Target, a DUF6294 family protein from Streptomyces (possibly one domain of it): MGECIGSSAAGEPVEVPPGDFASRAFVWGVLRSGDCEQSNGRIEFRTDDSGTWSCTTRTFSTSTGDIWHARFTVRNAGGLTLFETPTFDSPEMDDGNPPPLYHWSREFIYDSSVFNEIAGVVQHYSC

Starting binder, a nanobody numbered sequentially along its chain: QVQLVESGGGLVQPGRSLRLSCAASGYTIALYPMAWYRQAPGKQRELVASISTRGRTVYADSVKGRFTISRDNGKNTVYLQMNSLKPEDTAVYYCNVGYRTYWGQGTQVTVSS

Folding the sequences together gives this model.
Amino acid sequence: MGECIGSSAAGEPVEVPPGDFASRAFVWGVLRSGDCEQSNGRIEFRTDDSGTWSCTTRTFSTSTGDIWHARFTVRNAGGLTLFETPTFDSPEMDDGNPPPLYHWSREFIYDSSVFNEIAGVVQHYSC
Amino acid sequence: QVQLVESGGGLVQPGRSLRLSCAASGYTIALYPMAWYRQAPGKQRELVASISTRGRTVYADSVKGRFTISRDNGKNTVYLQMNSLKPEDTAVYYCNVGYRTYWGQGTQVTVSS
């Protein structure tokens, strides 16, 4: 039926140095969901119909098998949803002493005809 | 009413090829990114490949160089060419429109010797 909705957090826009394709990027500070933690979250949208999500995650859970789930709602300046990304899953994470850090990234496809309207991104996350 | 009908799955030996098709109705696929997902028993559904409205493609690392997604907007159909199949590719394969939560019945691909 409905997906289990966790928490959400708006990303902060950051400047992206000029390159072969114009791009827009958003970053997050430290986020927590259940026994999991995300840091260094960054999403980038490019004018070639592609984008990249990257972050670092870990779990403090005593059980194995935690997965950080991240999905993004992309909005224009008026708050209207332009599109949503796929859900991105971390690797299956084990606890440890200290808990291992998992650095991961995912490339994705979107319709870059809306690139110039991208003004906000909300991460919907759970673990 | 939206329907996604996947076909082309089967039982094949490792190293062989299959071509999956997805016929869509109720959507004009030309307007949306299209994707293939797969789900092996006991595992979560995972994104395998996606293609933009203009033909830009992205693949999961596990299938890069072996799988090719394509679209025929005139037939309202998306394809997945799967070459050099491995036992780890065994799964039910689903197509998807715009990363939404609509799913068809899928098509079973089984790769075993």

The site combines acidic target residues (Asp48, Asp49, Glu107, Asp111) with nonpolar ones (Pro86, Phe108, Ile109), spread over strands and loops. The starting binder meets it through its CDR2 loop, Tyr99 in CDR3 and framework Leu47. All structures and binding effects here come from prediction, not laboratory tests.

## Variant 1

Q: Does asparagine in place of binder Thr101 tend to improve or spoil binding?

A: It tends to improve predicted binding, and this variant becomes the current lead. Neither residue at this CDR3 position touches the target steadily, so contacts do not explain the gain.

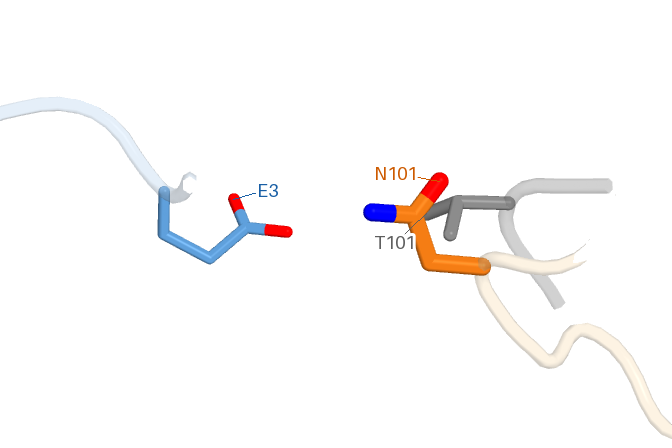
Asparagine in place of Thr101 with target Glu3, showing the old side chain in gray, the new in orange and the target in blue. Each close-up shows one of several predicted models, with close polar atoms joined by dashes; the text follows the consensus of the predictions, so the two can differ.

## Variant 2

Q: If the current lead acquires lysine in place of Leu31, asparagine in place of Arg54 and histidine in place of Val58, which way does binding move?

A: Sharply downward, by prediction. Arg54's salt bridge to target Asp49 and hydrogen bond to Ser112 disappear, as does Val58's packing against target residues 107 to 109. The binder adopts another pose, with Lys31 hydrogen bonding to target Ser61 and Asn54 to Ser63. No single mutation can be blamed.

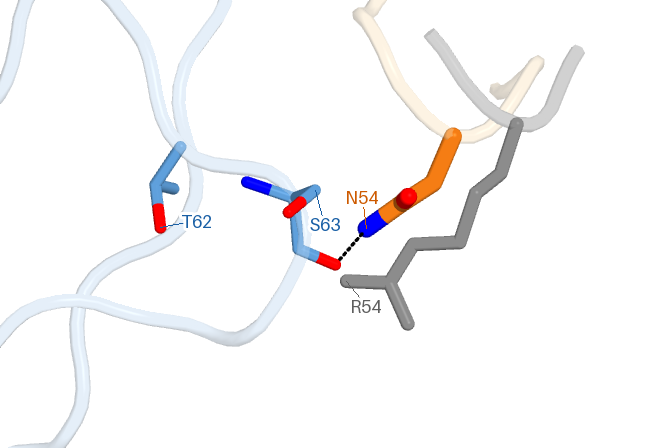
Asparagine in place of Arg54 near target Thr62 and Ser63, with the old binder laid onto the new pose.

## Variant 3

Q: Does binding improve with lysine in place of Arg56, methionine in place of Thr57 and isoleucine in place of Tyr99?

A: No, predicted binding declines steeply. Lys56 keeps the salt bridge to target Asp48 but not Glu107, and Met57 loses a faint touch on target Ile109. Tyr99 lies against target Thr85, Pro86 and Ile109 and hydrogen bonds to Ile109's backbone; isoleucine does none of this. Binder Leu47 also leaves target Pro86.

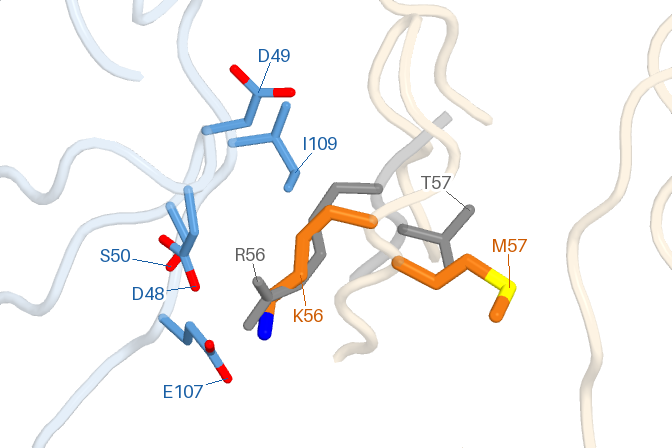
Lysine in place of Arg56 and methionine in place of Thr57, with target Asp48, Glu107 and Ile109.

## Variant 4

Q: Do tryptophan in place of binder Ser50 and leucine in place of Tyr99 help or spoil binding?

A: They spoil predicted binding badly, and no reliable pose emerges. Tryptophan may crowd the spot where Ser50 meets target Ile109, while leucine cannot supply tyrosine's side-chain hydrogen bond.

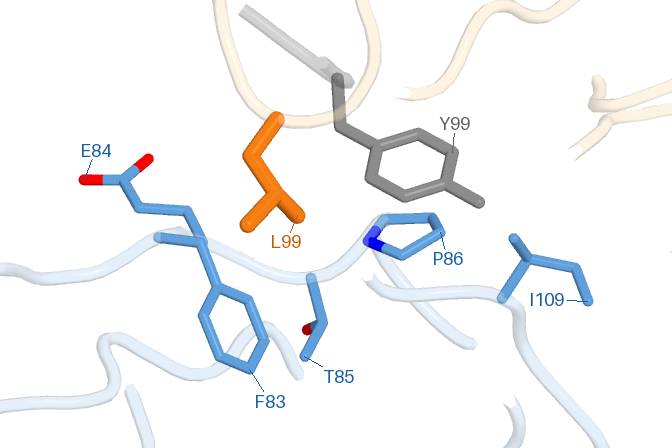
Leucine in place of Tyr99, laid onto the earlier pose near target Thr85, Pro86 and Ile109.

## Variant 5

Q: Suppose the current lead takes threonine in place of Tyr99. Where does binding go?

A: Far down, in the prediction. Thr99 only grazes target Asp111, losing both the packing around target Pro86 and the hydrogen bond to Ile109. This lone mutation suggests that a hydroxyl is not enough without the long aromatic ring that positions it.

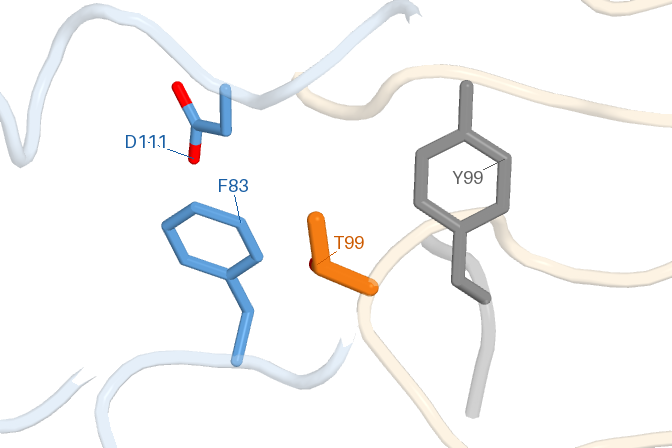
Threonine in place of Tyr99 near target Phe83 and Asp111, with the old binder laid onto the new pose.

## Variant 6

Q: Is binding better with phenylalanine in place of both Ser52 and Tyr99?

A: No, it is predicted to be much worse, with no dependable pose. Both mutations remove a hydroxyl from a residue that hydrogen bonds to the target, Ser52 to Asp49 and Tyr99 to Ile109. Either loss, or the added bulk at 52, could be responsible.

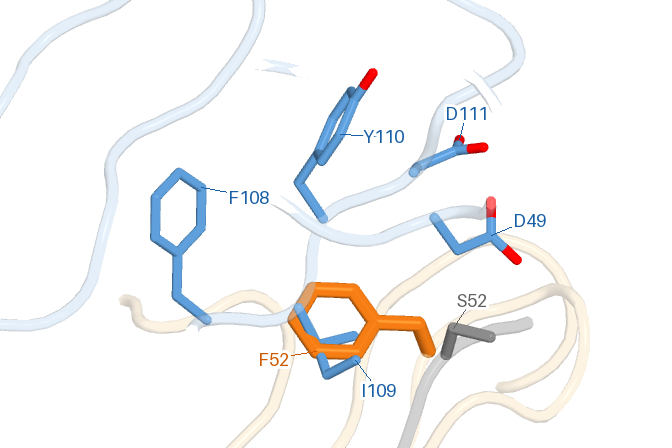
Phenylalanine in place of Ser52, laid onto the earlier pose near target Asp49, Ile109 and Tyr110.

## Variant 7

Q: Do isoleucine in place of binder Ser50 and arginine in place of Thr57 strengthen or weaken binding?

A: They greatly weaken predicted binding, leaving the pose uncertain. Both original residues sit by target Ile109, Thr57 only just touching it. Larger side chains may not fit there.

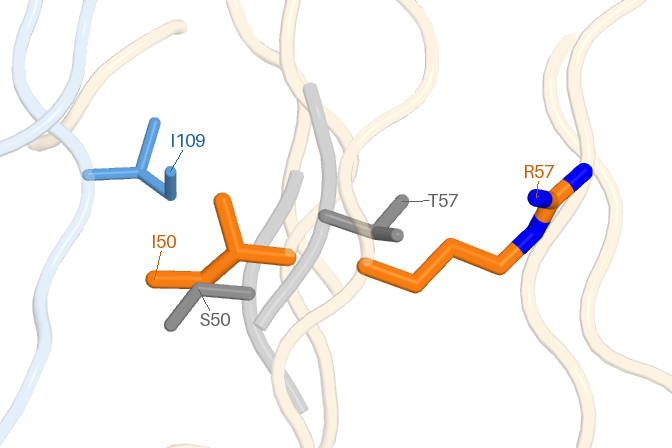
Isoleucine in place of Ser50 and arginine in place of Thr57, with target Ile109.

## Variant 8

Q: Which way does binding move with valine in place of binder Ser50, histidine in place of Arg54 and lysine in place of Arg56?

A: Steeply downward, as modelled, and the pose shifts. Val50 still meets target Ile109, but His54 rests against target Asp48 without the salt bridge to Asp49. Lys56 pairs with Asp48, loses Glu107 and approaches the like charge of target Arg46. Binder Thr53 gains hydrogen bonds to Asp49, but Ser52 loses its own and Tyr99 leaves target Pro86.

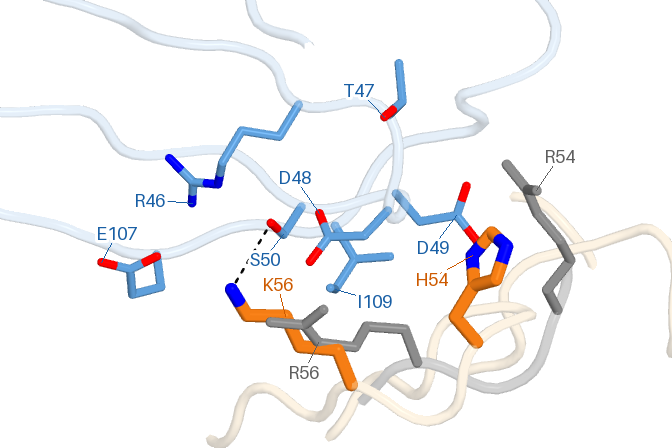
Lysine in place of Arg56 and histidine in place of Arg54, with target Arg46, Asp48, Asp49 and Glu107.

## Variant 9

Q: Compared with the current lead, do asparagine in place of Thr53 and phenylalanine in place of Thr57 improve binding?

A: No, predicted binding falls a long way, and no pose is trustworthy. The threonines only brush target Asp111 and Ile109 respectively, so lost contacts explain little. Crowding or a reshaped CDR2 is possible.

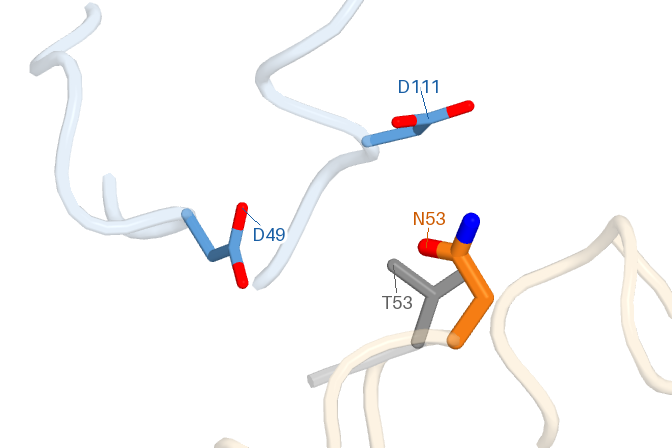
Asparagine in place of Thr53, with target Asp49 and Asp111.

## Variant 10

Q: Do histidine in place of Tyr32 and alanine in place of Thr57 tend to improve or spoil binding?

A: They tend to improve predicted binding, and both pass into the current lead. Position 32, in CDR1, makes no steady contact before or after, and Ala57 brushes target Ile109 as threonine does. The contacts leave the gain unexplained.

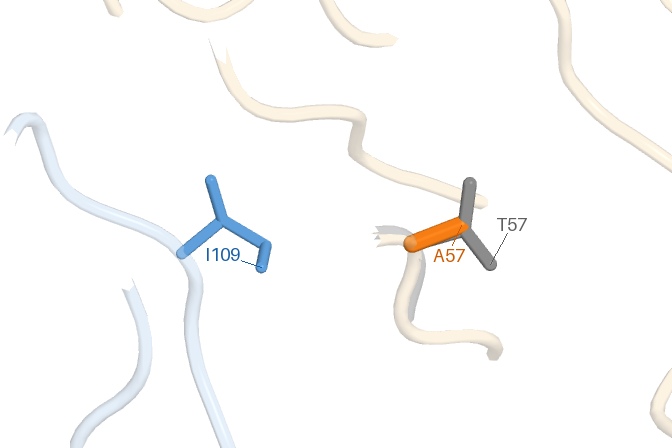
Alanine in place of Thr57, with target Ile109.

## Variant 11

Q: If the current lead acquires tryptophan in place of Tyr99, where does binding head?

A: Sharply downward, by prediction. Trp99 lies against target Pro86 and Ile109 but loses the Thr85 contact and the hydrogen bond to Ile109's backbone. Binder Arg56 also slips off Ile109. An aromatic ring alone seems insufficient: tyrosine's shape and hydroxyl probably both matter.

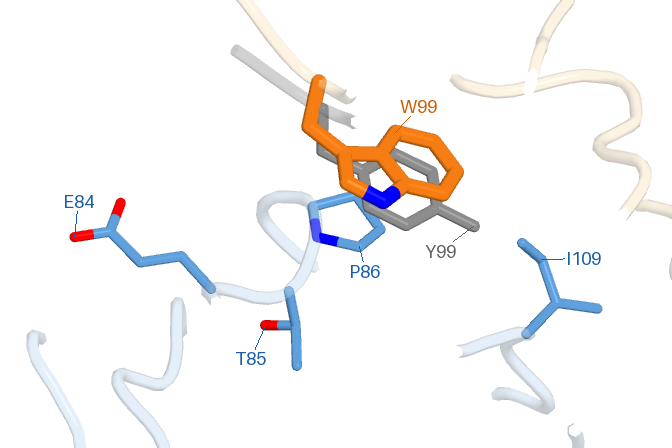
Tryptophan in place of Tyr99, with target Thr85, Pro86 and Ile109.

## Variant 12

Q: Does binding improve with leucine in place of Pro33, threonine in place of Arg56 and leucine in place of Val58?

A: Yes, predicted binding improves, and all three mutations join the current lead. Pro33 touches only target Tyr110; Leu33 also reaches Ile109, and its backbone hydrogen bonds to Asp111, plausibly using the amide hydrogen that proline lacks. Thr56 trades salt bridges with target Asp48 and Glu107 for a hydrogen bond to Asp49. Leu58 preserves the packing on target residues 107 to 109, and binder Thr53 gains hydrogen bonds to Asp111. Credit cannot be divided, but Arg56's salt bridges appear dispensable in this combination.

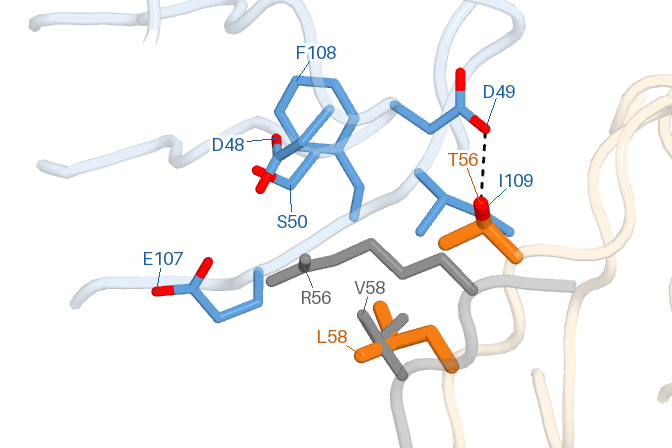
Threonine in place of Arg56 and leucine in place of Val58, with target Asp48, Asp49, Glu107, Phe108 and Ile109.

## Variant 13

Q: Do valine in place of Ile51 and threonine in place of Ser52 help or hurt binding?

A: They seem to do neither in the prediction, so the current lead stays. Position 51 still only grazes target Ile109. Thr52 keeps the hydrogen bond to target Asp49 and adds packing on Asp49, Ile109 and Tyr110, while binder Leu33 loses touch with Tyr110.

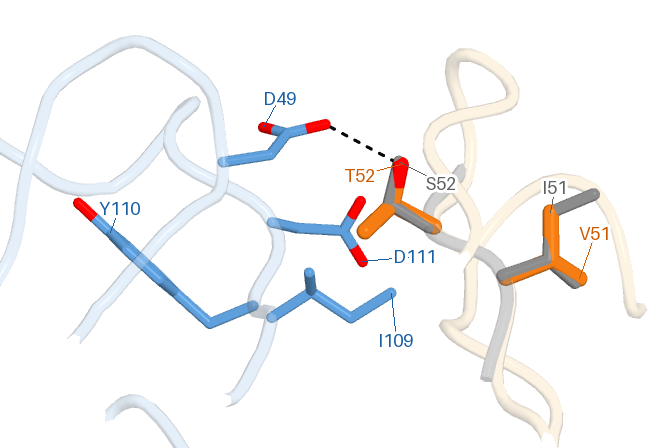
Threonine in place of Ser52 and valine in place of Ile51, with target Asp49, Ile109 and Tyr110.

## Variant 14

Q: With only threonine in place of Ser52, which way does binding move?

A: Probably nowhere; predicted binding stays flat, and Ser52 is retained. Threonine again holds the hydrogen bond to target Asp49, and its extra packing brings no evident gain. Either small hydroxyl side chain seems to serve.

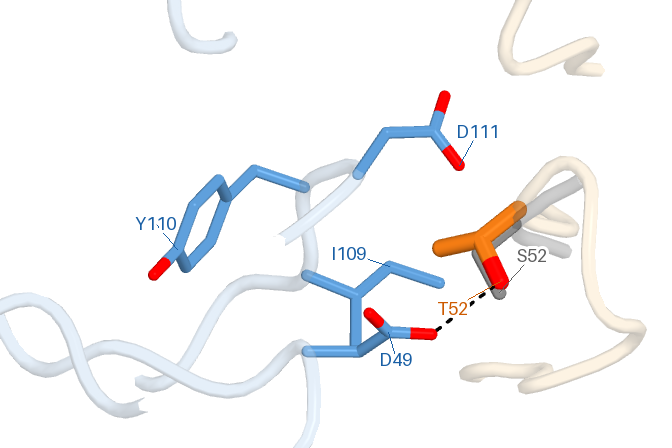
Threonine in place of Ser52, with target Asp49, Ile109 and Tyr110.

## Variant 15

Q: Is binding improved by serine in place of Leu33 and arginine in place of Ser52?

A: No, predicted binding drops heavily, without a reliable pose. Serine probably cannot cover target Ile109 and Tyr110 as leucine does. Arginine complements the charge of target Asp49 but may be too long for serine's spot.

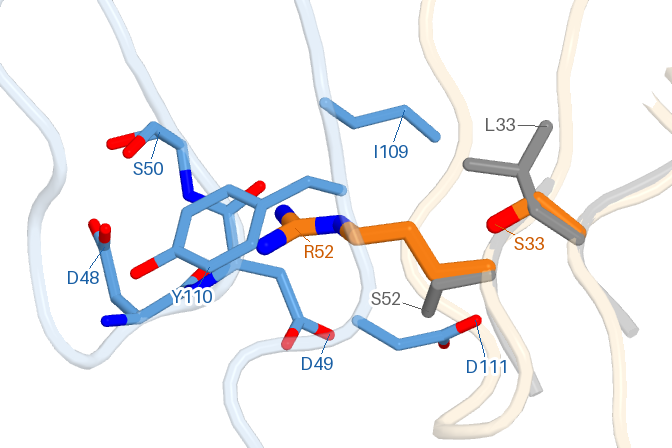
Arginine in place of Ser52 and serine in place of Leu33, laid onto the earlier pose near target Asp49, Ile109 and Tyr110.

## Variant 16

Q: Do lysine in place of Arg54, valine in place of Leu58 and lysine in place of Tyr99 improve or spoil binding?

A: They severely spoil predicted binding, and no convincing pose forms. Lys54 keeps the charge but may not reproduce arginine's bonds to both target Asp49 and the Thr47 backbone. Valine packs well at 58 in earlier leads, so suspicion falls more on the lysines, especially given Tyr99's sensitivity when mutated alone.

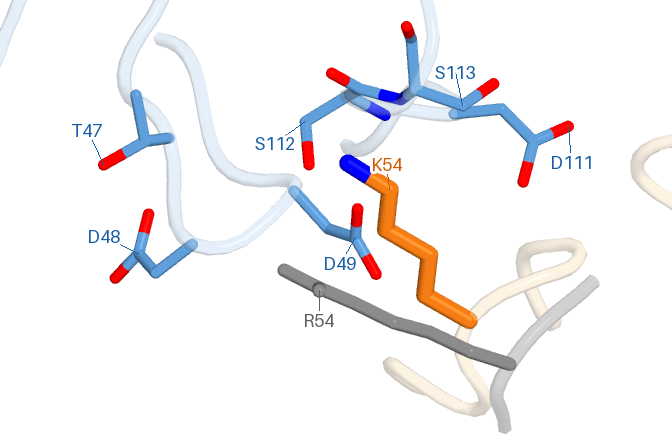
Lysine in place of Arg54, laid onto the earlier pose near target Thr47, Asp49 and Ser112.

## The resulting design

Variant 12 is the best overall, with a confidently modelled interface and far better predicted binding than the start. It carries Leu33, Thr56 and Leu58, plus the earlier His32, Ala57 and Asn101.

Final sequence: QVQLVESGGGLVQPGRSLRLSCAASGYTIALHLMAWYRQAPGKQRELVASISTRGTALYADSVKGRFTISRDNGKNTVYLQMNSLKPEDTAVYYCNVGYRNYWGQGTQVTVSS

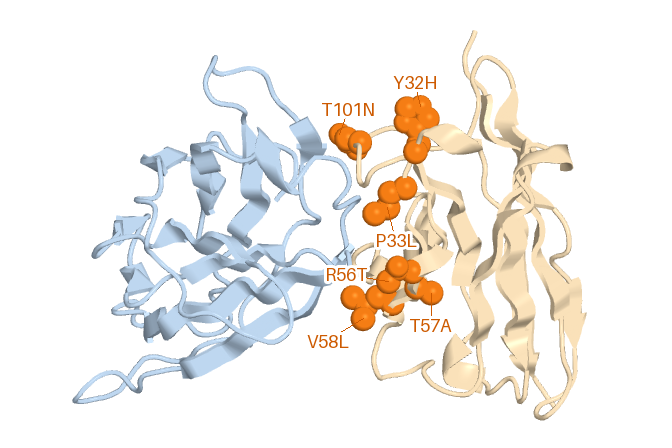
The final complex, with the target pale blue, the binder pale orange and side chains that differ from the start as orange spheres.

## What this target wants

The predictions favor tyrosine at binder position 99, lying on target Thr85 and Pro86 and hydrogen bonding to Ile109's backbone, with binder Leu47 also against Pro86. They favor aliphatic side chains at 33 and 58, leucines in the best design, over the target's Glu107 to Tyr110 stretch.

The acidic residues suit polar partners. Target Asp49 takes binder Arg54, Thr56 and serine or threonine at 52, while target Asp111 takes Thr53 and the backbone of Leu33.

The clearest thing to avoid is replacing Tyr99. The predictions also disfavor replacing Arg54, enlarging binder Ser50, and bulky residues at 52 or 57, though that evidence comes only from combined mutations.